The target is the bacterial UPF0102 protein BWY32_03497, whose residues carry no prefix: MKPYNTEADLITDGGLIYTVLARGKNMNKKELGSAGENLAENYLALNKFKILKKNYRTRFGEIDIIAFKENTIFFFEVKTRKSSNYGFANEAVNRLKLNRIMNTALRYINENKQISRFNMNFSLIAIQIEAGEIDIKIIPMN

The starting antibody Fv, numbered sequentially along its heavy (H:) and light (L:) chains: VH: QVQLQESGPGLVKPSETLSLTCTVSGGSISSRYYYWTWIRQSPGKGLEWIGHIYYSGSTNYNPSLKSRLTISIDTSKTQFSLKLSSVTAADTAIYYCVRTSLTGIFTIWGQGTMVTVSS VL: DIQMTQSPSSLSASVGDRVTITCQASQDIGDWLNWYQQKPGKAPKLLIYDADDLKTGVPSRFSGSGSGTDFTFTISSLQPEDIATYFCQHSDDRSAAFGGGTKVEIK

In silico complex, binder last:
């Protein structure tokens, strides 16, 4: 990933979103999740991902962000924590969740057959904010 | 892991310009999520905020120092710098470079460098 | 300009004692106040941010409280490794102010 955060395409104000996340002491889960997804979208755009779809839902599950980079379709789940207690490792290894995401991704591919030739990647975008520190990682969901 | 390290002369003559550089390693200096800050600590006077710079080059300075102060950033070298002109003994201090959150939390500090202003 | 008035400037206590340090802001700063520990020859280290949020990895005997203009930092049971100078800090996007510090020693 590139170290710079200055690319303009598809960018929301990541600095403002970060400030809201850093100062929001009593955000409910929905508010925290929405702010985190906006930050993840901004982060991906700055790293030259093309955003294809957000919040893709079927009766079998949902995918937070679908994006494309370098011959690969990425199916992202976004998780945001404001504390470093209990890291993201346990969430990345949940096999039932991965199966639901994979089944949902196949339906997306069937609806968009022109992209069926690309590689598929399933990853977690883990966002951690504490004490003004922000850490954003992409973690495979194998 | 991001680390900050101050460098520059430890002795400066009165009326001359104090010049320090902070080298940032283990991360990007072009982050939109942080300010790059100078703090000093003098014997008996405690901690004093000098100013900060954003990756865009935008600065804010302590009003008491503003007329003598320049903070600059060089993203290609992953460095930011401090120049304080017309120094006196009152400028003798330990100088720290600090990565600061946009919300004003001083999260990562350099080890500090002692600068003495003396004839 | 916001000024931070910290007290006491020094204190001596026994191991196991409860230690309390206060900070007053010259005007309402909400909960935008942080607490740092500085050991001799070292840079300051963040302990508590936004008045009462404990940084991960900091022992639970450290705590903070307050909002507006009056803030309190507490060590519930002083330990030998807590010998240090403690200070409060406020800043916004344009400036910062520090308390004068409190030197904590063991009797």
């Amino acid at each position: 990933m590139k170290p710079y955060n200055t690319e303009a395409d598809l960018i929301t104000d990541g600095g403002l979103i970060y400030t809201v996340l850093a100062r929001g002491k009593n955000m409910n889960k929905k508010e925290l999740g929405s702010a985190g997804e906006n930050l993840a979208e901004n982060y991906l755009a700055l790293n030259k991902f093309k955003i294809l779809k957000k919040n893709y839902r079927t009766r079998f599950g949902e995918i937070d962000i679908i994006a494309f980079k370098e011959n690969t379709i990425f199916f992202f789940e976004v998780k945001t924590r404001k504390s470093s207690n209990y890291g993201f490792a346990n969430e990345a290894v949940n096999r039932l969740k991965l199966n639901r995401i994979m089944n949902t991704a196949l339906r997306y591919i069937n609806e968009n057959k022109q992209i069926s030739r690309f590689n598929m990647n399933f990853s977690l975008i883990a966002i951690q904010i504490e004490a003004g520190e922000i850490d954003i990682k992409i973690i495979p969901m194998n | 892991q991001v680390q900050l390290q101050e460098s520059g002369p430890g002795l400066v003559k009165p009326s001359e310009t104090l010049s320090l550089t902070c080298t940032v390693s283990g991360g990007s200096i072009s982050s939109r999520y942080y300010y790059w800050t100078w703090i000093r600590q003098s014997p008996g006077k405690g901690l004093e905020w000098i100013g900060h710079i954003y990756y865009s080059g935008s600065t804010n300075y302590n009003p008491s120092l503003k007329s003598r102060l320049t903070i600059s950033i060089d993203t290609s070298k992953t460095q930011f710098s401090l120049k304080l002109s017309s120094v006196t003994a009152a400028d003798t201090a330990i100088y720290y470079c600090v990565r600061t959150s946009l919300t004003g939390i001083f999260t990562i500090w350099g080890q500090g460098t002692m600068v003495t202003v003396s004839s | 300009d916001i000024q931070m008035t910290q007290s006491p400037s020094s204190l001596s206590a026994s191991v196991g004692d409860r230690v309390t340090i206060t900070c007053q802001a010259s005007q309402d700063i909400g909960d935008w106040l942080n607490w740092y520990q500085q050991k001799p020859g070292k840079a300051p280290k963040l302990l508590i941010y936004d008045a009462d949020d404990l940084k991960t990895g900091v022992p639970s005997r450290f705590s903070g409280s307050g909002s507006g203009t009056d803030f309190t930092f507490t060590i519930s049971s002083l330990q030998p490794e807590d010998i240090a100078t403690y200070f409060c800090q406020h800043s916004d996007d344009r400036s910062a102010a520090f308390g004068g510090g409190t030197k904590v020693e063991i009797k």

All structures and binding outcomes here are computational predictions, not experimental measurements.

Problem: Can you tell whether H:L102A and H:I108V, both in CDR-H3, improve or worsen predicted binding?

Solution: Neither; they look neutral, and the starting design remains the current lead. H:Leu102 rests against Tyr18 on a target helix, whereas the smaller alanine only grazes the surface. H:Ile108 has little contact to lose. The binder shifts, trading contacts with Tyr18 and Ile134 for others at Glu7, Ile11 and Ile17, which may compensate.

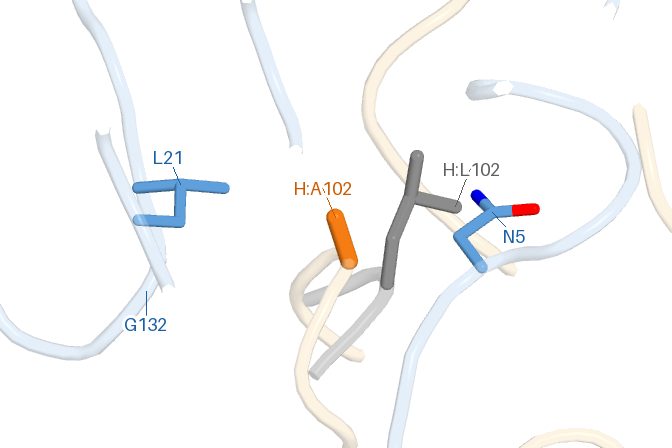
H:L102A near Asn5, Leu21 and Gly132, with the old binder overlaid on the new pose: old side chain gray, new orange, target residues blue. Throughout, dashed lines are the polar contacts of just the one model drawn; only those that persist from model to model count as bonds in the text.

Problem: After H:Y33R in CDR-H1 and H:T103S in CDR-H3, is the binder predicted to bind more or less avidly?

Solution: Less avidly, it seems. H:Tyr33 lies against Tyr18, Leu39 and Ile134, a largely hydrophobic patch suited to a ring. Arginine offers only a hydrogen bond to the Ile134 backbone, while H:Tyr34 loses its own. Serine, lacking threonine's methyl, gives up Thr19 and Arg23 as the pose moves. Either replacement could be responsible.

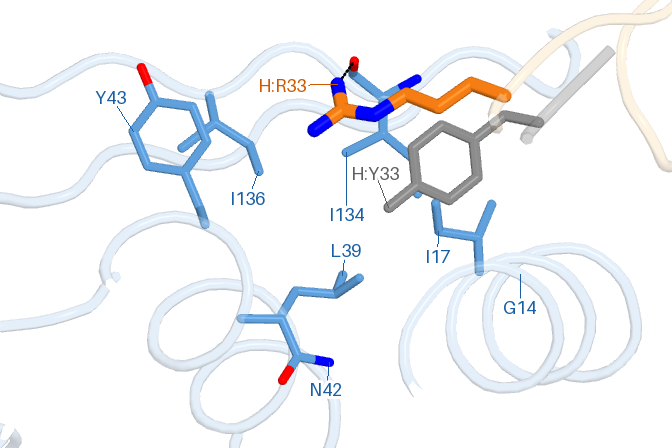
H:Y33R with Leu39, Tyr43, Ile134 and Ile136.

Problem: Is predicted binding lost with L:D53Y in CDR-L2?

Solution: No, it is preserved, though the lead stays. L:Asp53 forms a salt bridge with Lys25, and tyrosine leans against that lysine instead. The charge may be dispensable because L:Asp31 and L:Asp52 also pair with Lys25.

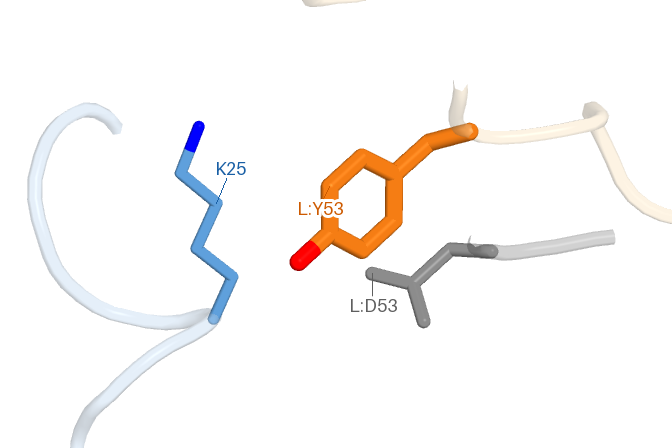
L:D53Y beside Lys25.

Problem: Do H:S101Q in CDR-H3 and L:W32V in CDR-L1 improve or worsen predicted binding?

Solution: They worsen it greatly. In the lead, H:Ser101 sits against Gly132 and L:Trp32 against Arg23. The candidate cannot be placed reliably on the target, so its contacts are unknown. Glutamine might crowd a tight spot, or valine might be a poor substitute for a broad ring beside arginine.

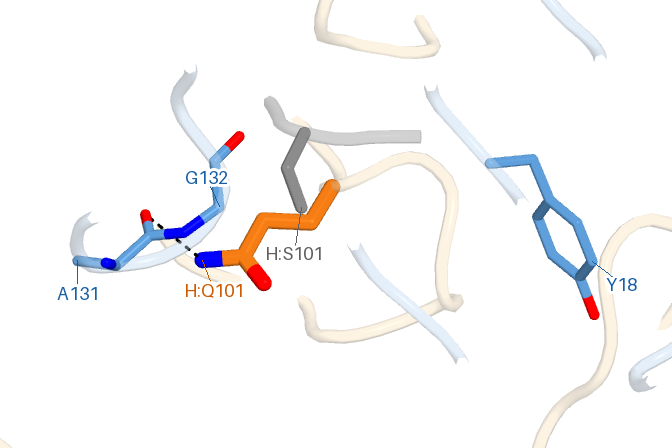
H:S101Q with Tyr18, Ala131 and Gly132.

Problem: With H:R32V and H:Y33F in CDR-H1, should we expect more or less avid binding?

Solution: Apparently neither; predicted binding looks unchanged, and so is the lead. Valine keeps H:Arg32's contact with Leu46 but not its salt bridge to Asp13. Phenylalanine retains Ile134 and exchanges Tyr18 and Leu39 for Ile136. Set beside the arginine candidate, this suggests that the ring at H:33 matters more than its hydroxyl.

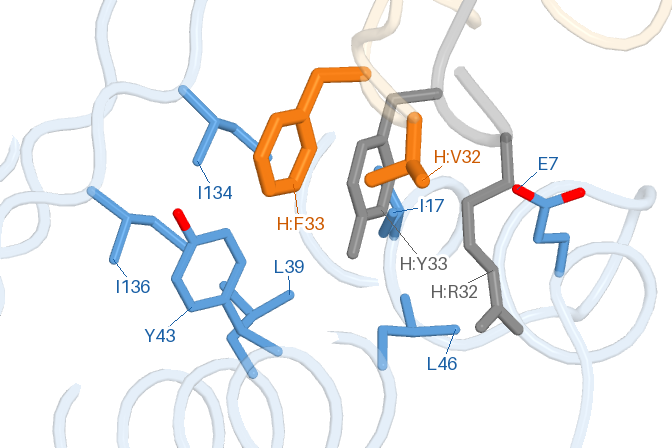
H:R32V and H:Y33F with Leu39, Leu46, Ile134 and Ile136.

Problem: Is predicted binding lost with H:Y34A in CDR-H1 together with H:T103S?

Solution: Yes, it declines. H:Tyr34 touches Ile134 and hydrogen-bonds to the backbone of that strand residue, while alanine makes no lasting contact. H:Ser103 again leaves Thr19 and Arg23, and the binder shifts. With two footholds gone, the blame cannot be divided.

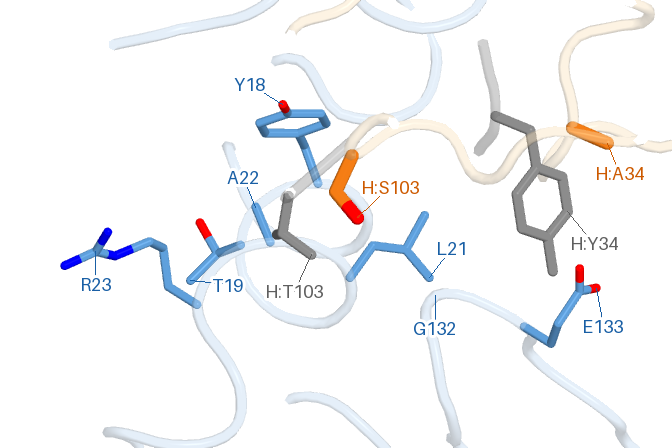
H:Y34A and H:T103S with Thr19, Arg23, Gly132 and Glu133.

Problem: Can you tell whether H:R99H in CDR-H3 and L:D50W in CDR-L2 help or hurt predicted binding?

Solution: They hurt it badly. The lead has salt bridges from H:Arg99 to Glu133 and from L:Asp50 to Arg23. Histidine is shorter and mostly uncharged, and tryptophan is bulky and neutral. Lost charge pairing or crowding is plausible, but no dependable pose emerges to settle it.

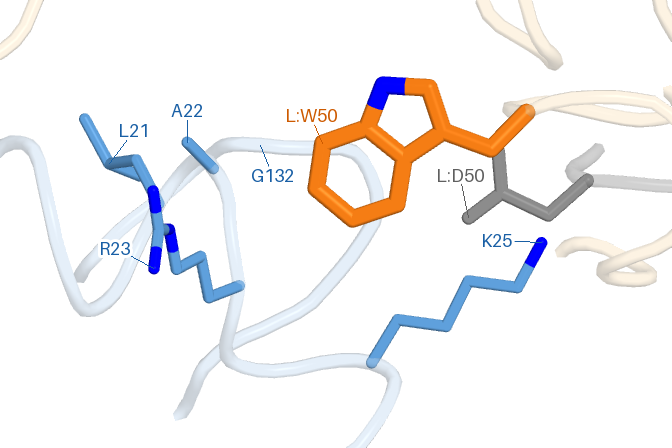
L:D50W with Ala22, Arg23 and Lys25.

Problem: After H:S58G and H:T59W in CDR-H2, is modelled binding more or less avid?

Solution: More avid, it seems, and this candidate becomes the current lead. Neither original residue holds the target, and the new glycine and tryptophan merely brush Leu10 and Glu7. The benefit may be indirect: in the shifted pose, H:Tyr54 settles against Ile11 and hydrogen-bonds to Thr12, while H:Tyr34 gains a hydrogen bond to Glu133.

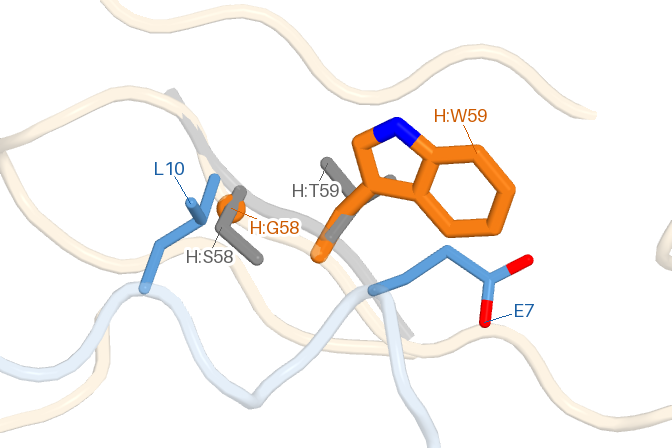
H:S58G and H:T59W near Glu7 and Leu10, with the old binder overlaid on the new pose.

Problem: Is predicted binding lost with H:Y54S in CDR-H2?

Solution: Yes, it declines. H:Tyr54 covers Leu10 and Ile11 and hydrogen-bonds to Thr12. Serine finds a hydrogen bond to Glu7 but leaves those contacts behind, and neighboring H:Tyr55 loses Thr12. A hydroxyl without the ring appears insufficient for this target loop.

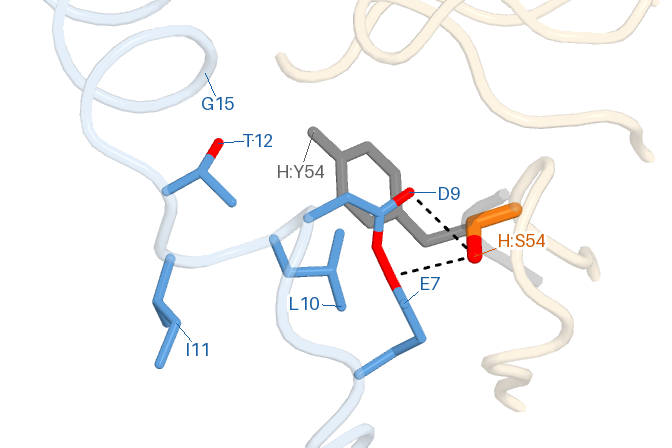
H:Y54S with Glu7, Leu10, Ile11 and Thr12.

Problem: Do H:W59R in CDR-H2 and L:D50E in CDR-L2 improve or worsen predicted binding?

Solution: Neither; they look neutral and are not kept. Arginine, like tryptophan, only skims the target, now at Asn5 instead of Glu7. Glutamate preserves the charge and the backbone hydrogen bond to Lys25. A shift costs contacts at Thr12 and Arg23 but restores H:Arg32's salt bridge to Asp13. Tryptophan itself therefore seems unnecessary at H:59.

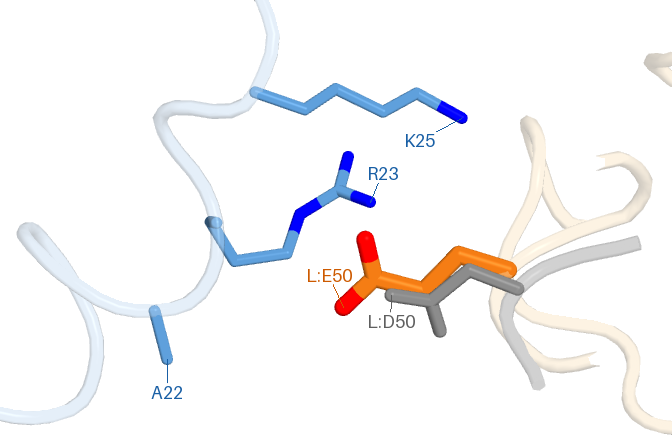
L:D50E with Ala22, Arg23 and Lys25.

Problem: After H:R32E in CDR-H1, is the binder expected to bind more or less avidly?

Solution: More avidly, it seems, making this the current lead. In the previous lead, H:Arg32 only rests on Leu46. Glutamate keeps that contact, adds Gly14, and hydrogen-bonds to Thr12 and Asn42. A shorter side chain that accepts hydrogen bonds probably suits these polar partners, which neither arginine nor valine engages firmly.

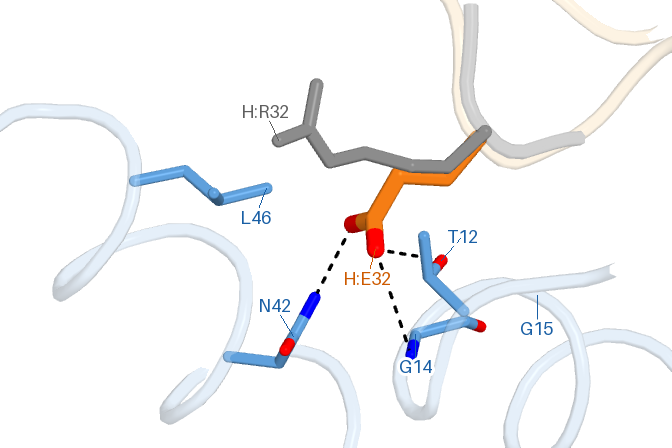
H:R32E with Thr12, Gly14, Asn42 and Leu46.

Problem: Is predicted binding lost with L:R94K in CDR-L3?

Solution: No, it is preserved, and the lead stands. Arginine has no steady partner, and lysine scarcely reaches Glu7. Exchanging positive residues at the fringe of the interface appears to matter little.

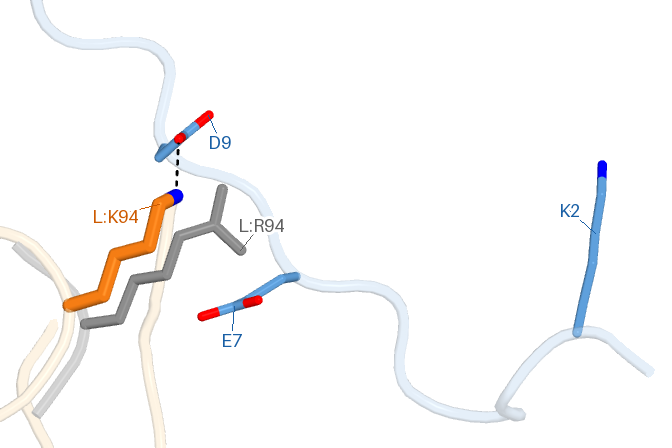
L:R94K near Lys2, Glu7 and Asp9.

Problem: Can you tell whether H:Y54S combined with L:W32E in CDR-L1 improves or worsens predicted binding?

Solution: It worsens it. Serine gives up H:Tyr54's packing along Leu10, Ile11 and Thr12 and its hydrogen bonds to Thr12. Glutamate retains L:Trp32's contact with Arg23 and adds a salt bridge. Since H:Y54S is unfavorable alone, it could explain the decline, leaving the glutamate's value uncertain.

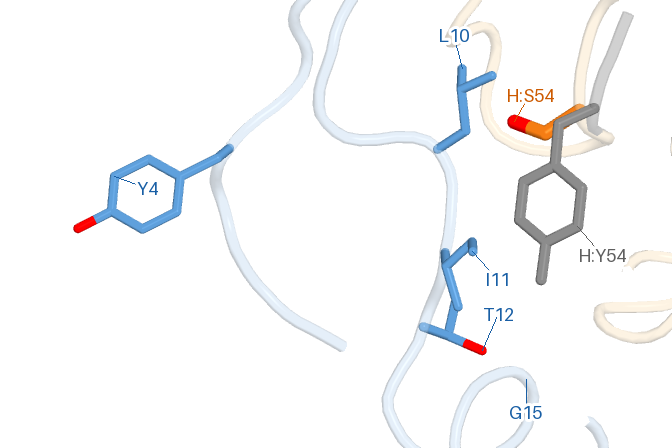
H:Y54S with Leu10, Ile11, Thr12 and Gly15.

Problem: With H:Y54Q in CDR-H2, is modelled binding more or less avid?

Solution: Far less avid, it seems. Glutamine can form hydrogen bonds, yet it loses tyrosine's hold on Ile11 and Thr12 and only brushes Asp9 and Leu10. H:Tyr55 and H:Leu102 also lose contacts with this loop. As with serine, the missing ring is the likely cause, though the contacts do not explain the steeper drop.

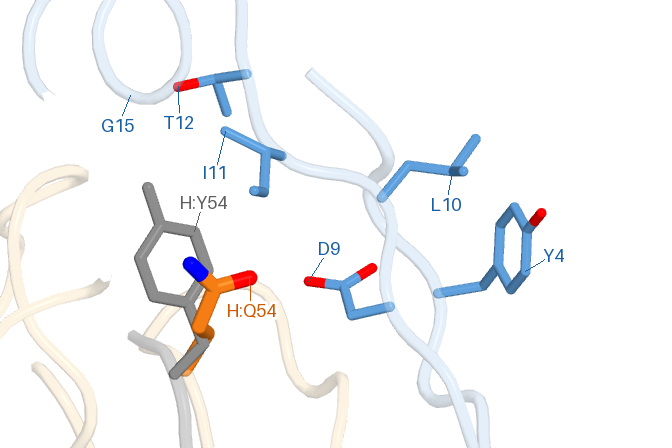
H:Y54Q with Asp9, Leu10, Ile11 and Thr12.

Problem: Is predicted binding lost with L:D53P in CDR-L2?

Solution: No, it is preserved, with no change of lead. Proline hardly meets Lys25, and both L:Asp53's and L:Asp52's salt bridges to it disappear. As with tyrosine here, these charge pairs seem to contribute little.

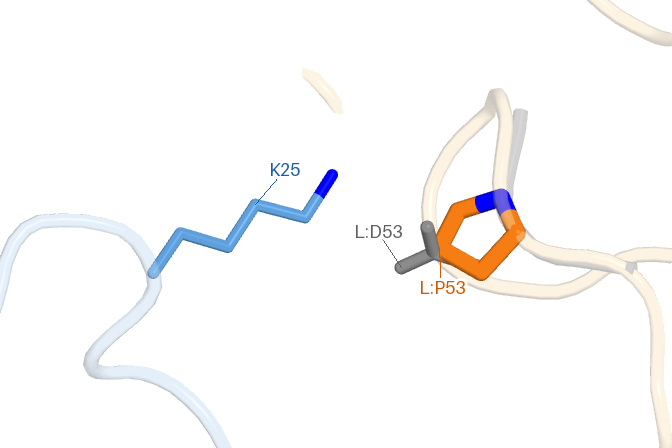
L:D53P beside Lys25.

Problem: Do H:E32R in CDR-H1 and H:T103S in CDR-H3 improve or worsen predicted binding?

Solution: They worsen it sharply. Restoring arginine removes glutamate's hydrogen bonds to Thr12 and Asn42. Serine moves from Thr19 and Arg23 to Leu21 and Ala22, and the shift takes H:Tyr54 off Ile11. The reversal undoes a known predicted gain, so it probably contributes; the serine's share is unclear.

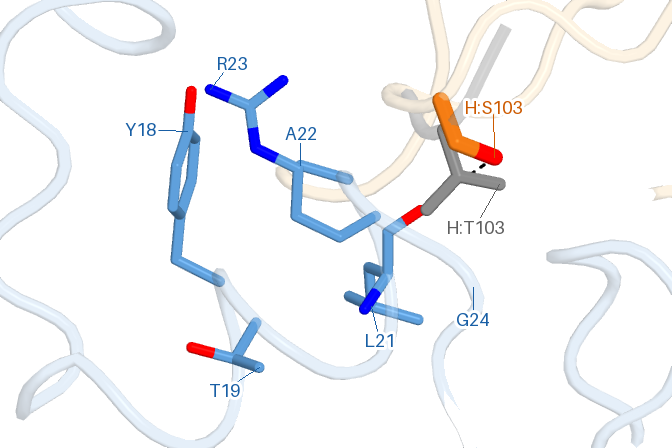
H:T103S with Thr19, Leu21, Ala22 and Arg23.

Problem: After H:I108N in CDR-H3 and L:D53L in CDR-L2, is predicted binding more or less avid?

Solution: More avid, it seems, and both replacements are kept. Leucine swaps the Lys25 salt bridge for packing, which a lysine's long hydrocarbon stem allows. Asparagine, like isoleucine, only grazes Glu133. The pose shifts so that H:Tyr34 lies against Glu133 and Ile134, while it and H:Thr107 lose hydrogen bonds to Glu133. These trades do not clearly explain the gain. Tyrosine also packs on Lys25 without benefit, so leucine cannot be credited alone.

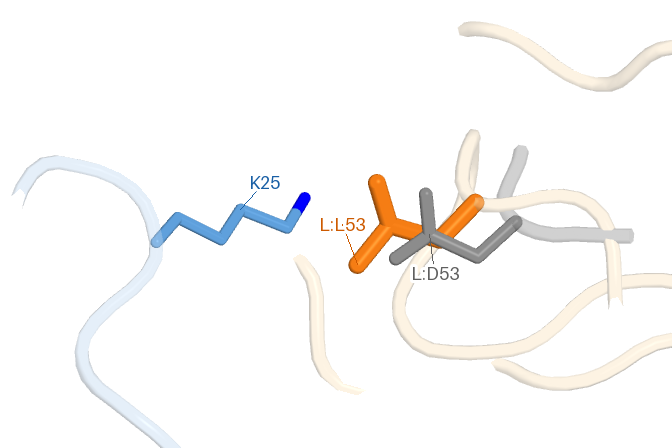
L:D53L beside Lys25.

The best design overall carries H:R32E, H:S58G, H:T59W, H:I108N and L:D53L, and is predicted to bind far better than the start, with a confidently modelled interface: VH: QVQLQESGPGLVKPSETLSLTCTVSGGSISSEYYYWTWIRQSPGKGLEWIGHIYYSGGWNYNPSLKSRLTISIDTSKTQFSLKLSSVTAADTAIYYCVRTSLTGIFTNWGQGTMVTVSS VL: DIQMTQSPSSLSASVGDRVTITCQASQDIGDWLNWYQQKPGKAPKLLIYDADLLKTGVPSRFSGSGSGTDFTFTISSLQPEDIATYFCQHSDDRSAAFGGGTKVEIK

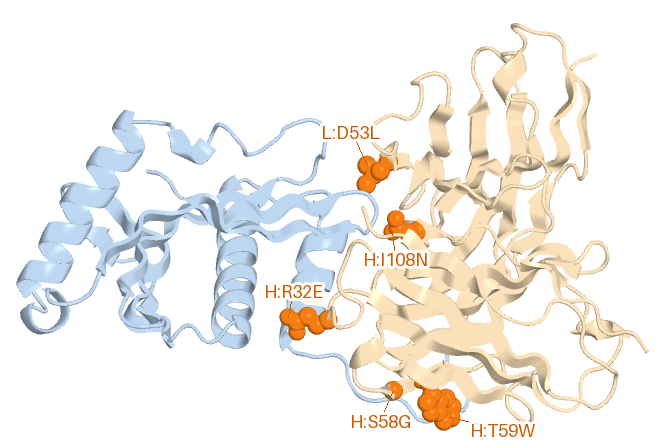
The whole final complex, target pale blue and binder pale orange, with side chains that differ from the start as orange spheres.

The predictions favor tyrosine at H:54, covering Ile11 and hydrogen-bonding to Thr12, and glutamate at H:32, bonding to Thr12 and Asn42. These preferences are the clearest, since each is tested alone. Paired replacements suggest keeping an aromatic ring at H:33 for the patch of Tyr18, Leu39, Ile134 and Ile136, and tyrosine at H:34 for the Ile134 backbone.

More tentatively, they favor a small residue at H:101 against Gly132, threonine at H:103 against Thr19 and Arg23, arginine at H:99 opposite Glu133, and tryptophan at L:32 and an acid at L:50 near Arg23. H:59, L:53 and L:94 appear tolerant, and Lys25 does not need every available salt bridge.

The replacements to avoid on these predictions are serine or glutamine at H:54 and a return to arginine at H:32. H:T103S is also suspect: every candidate carrying it fares worse, although it is never tested alone.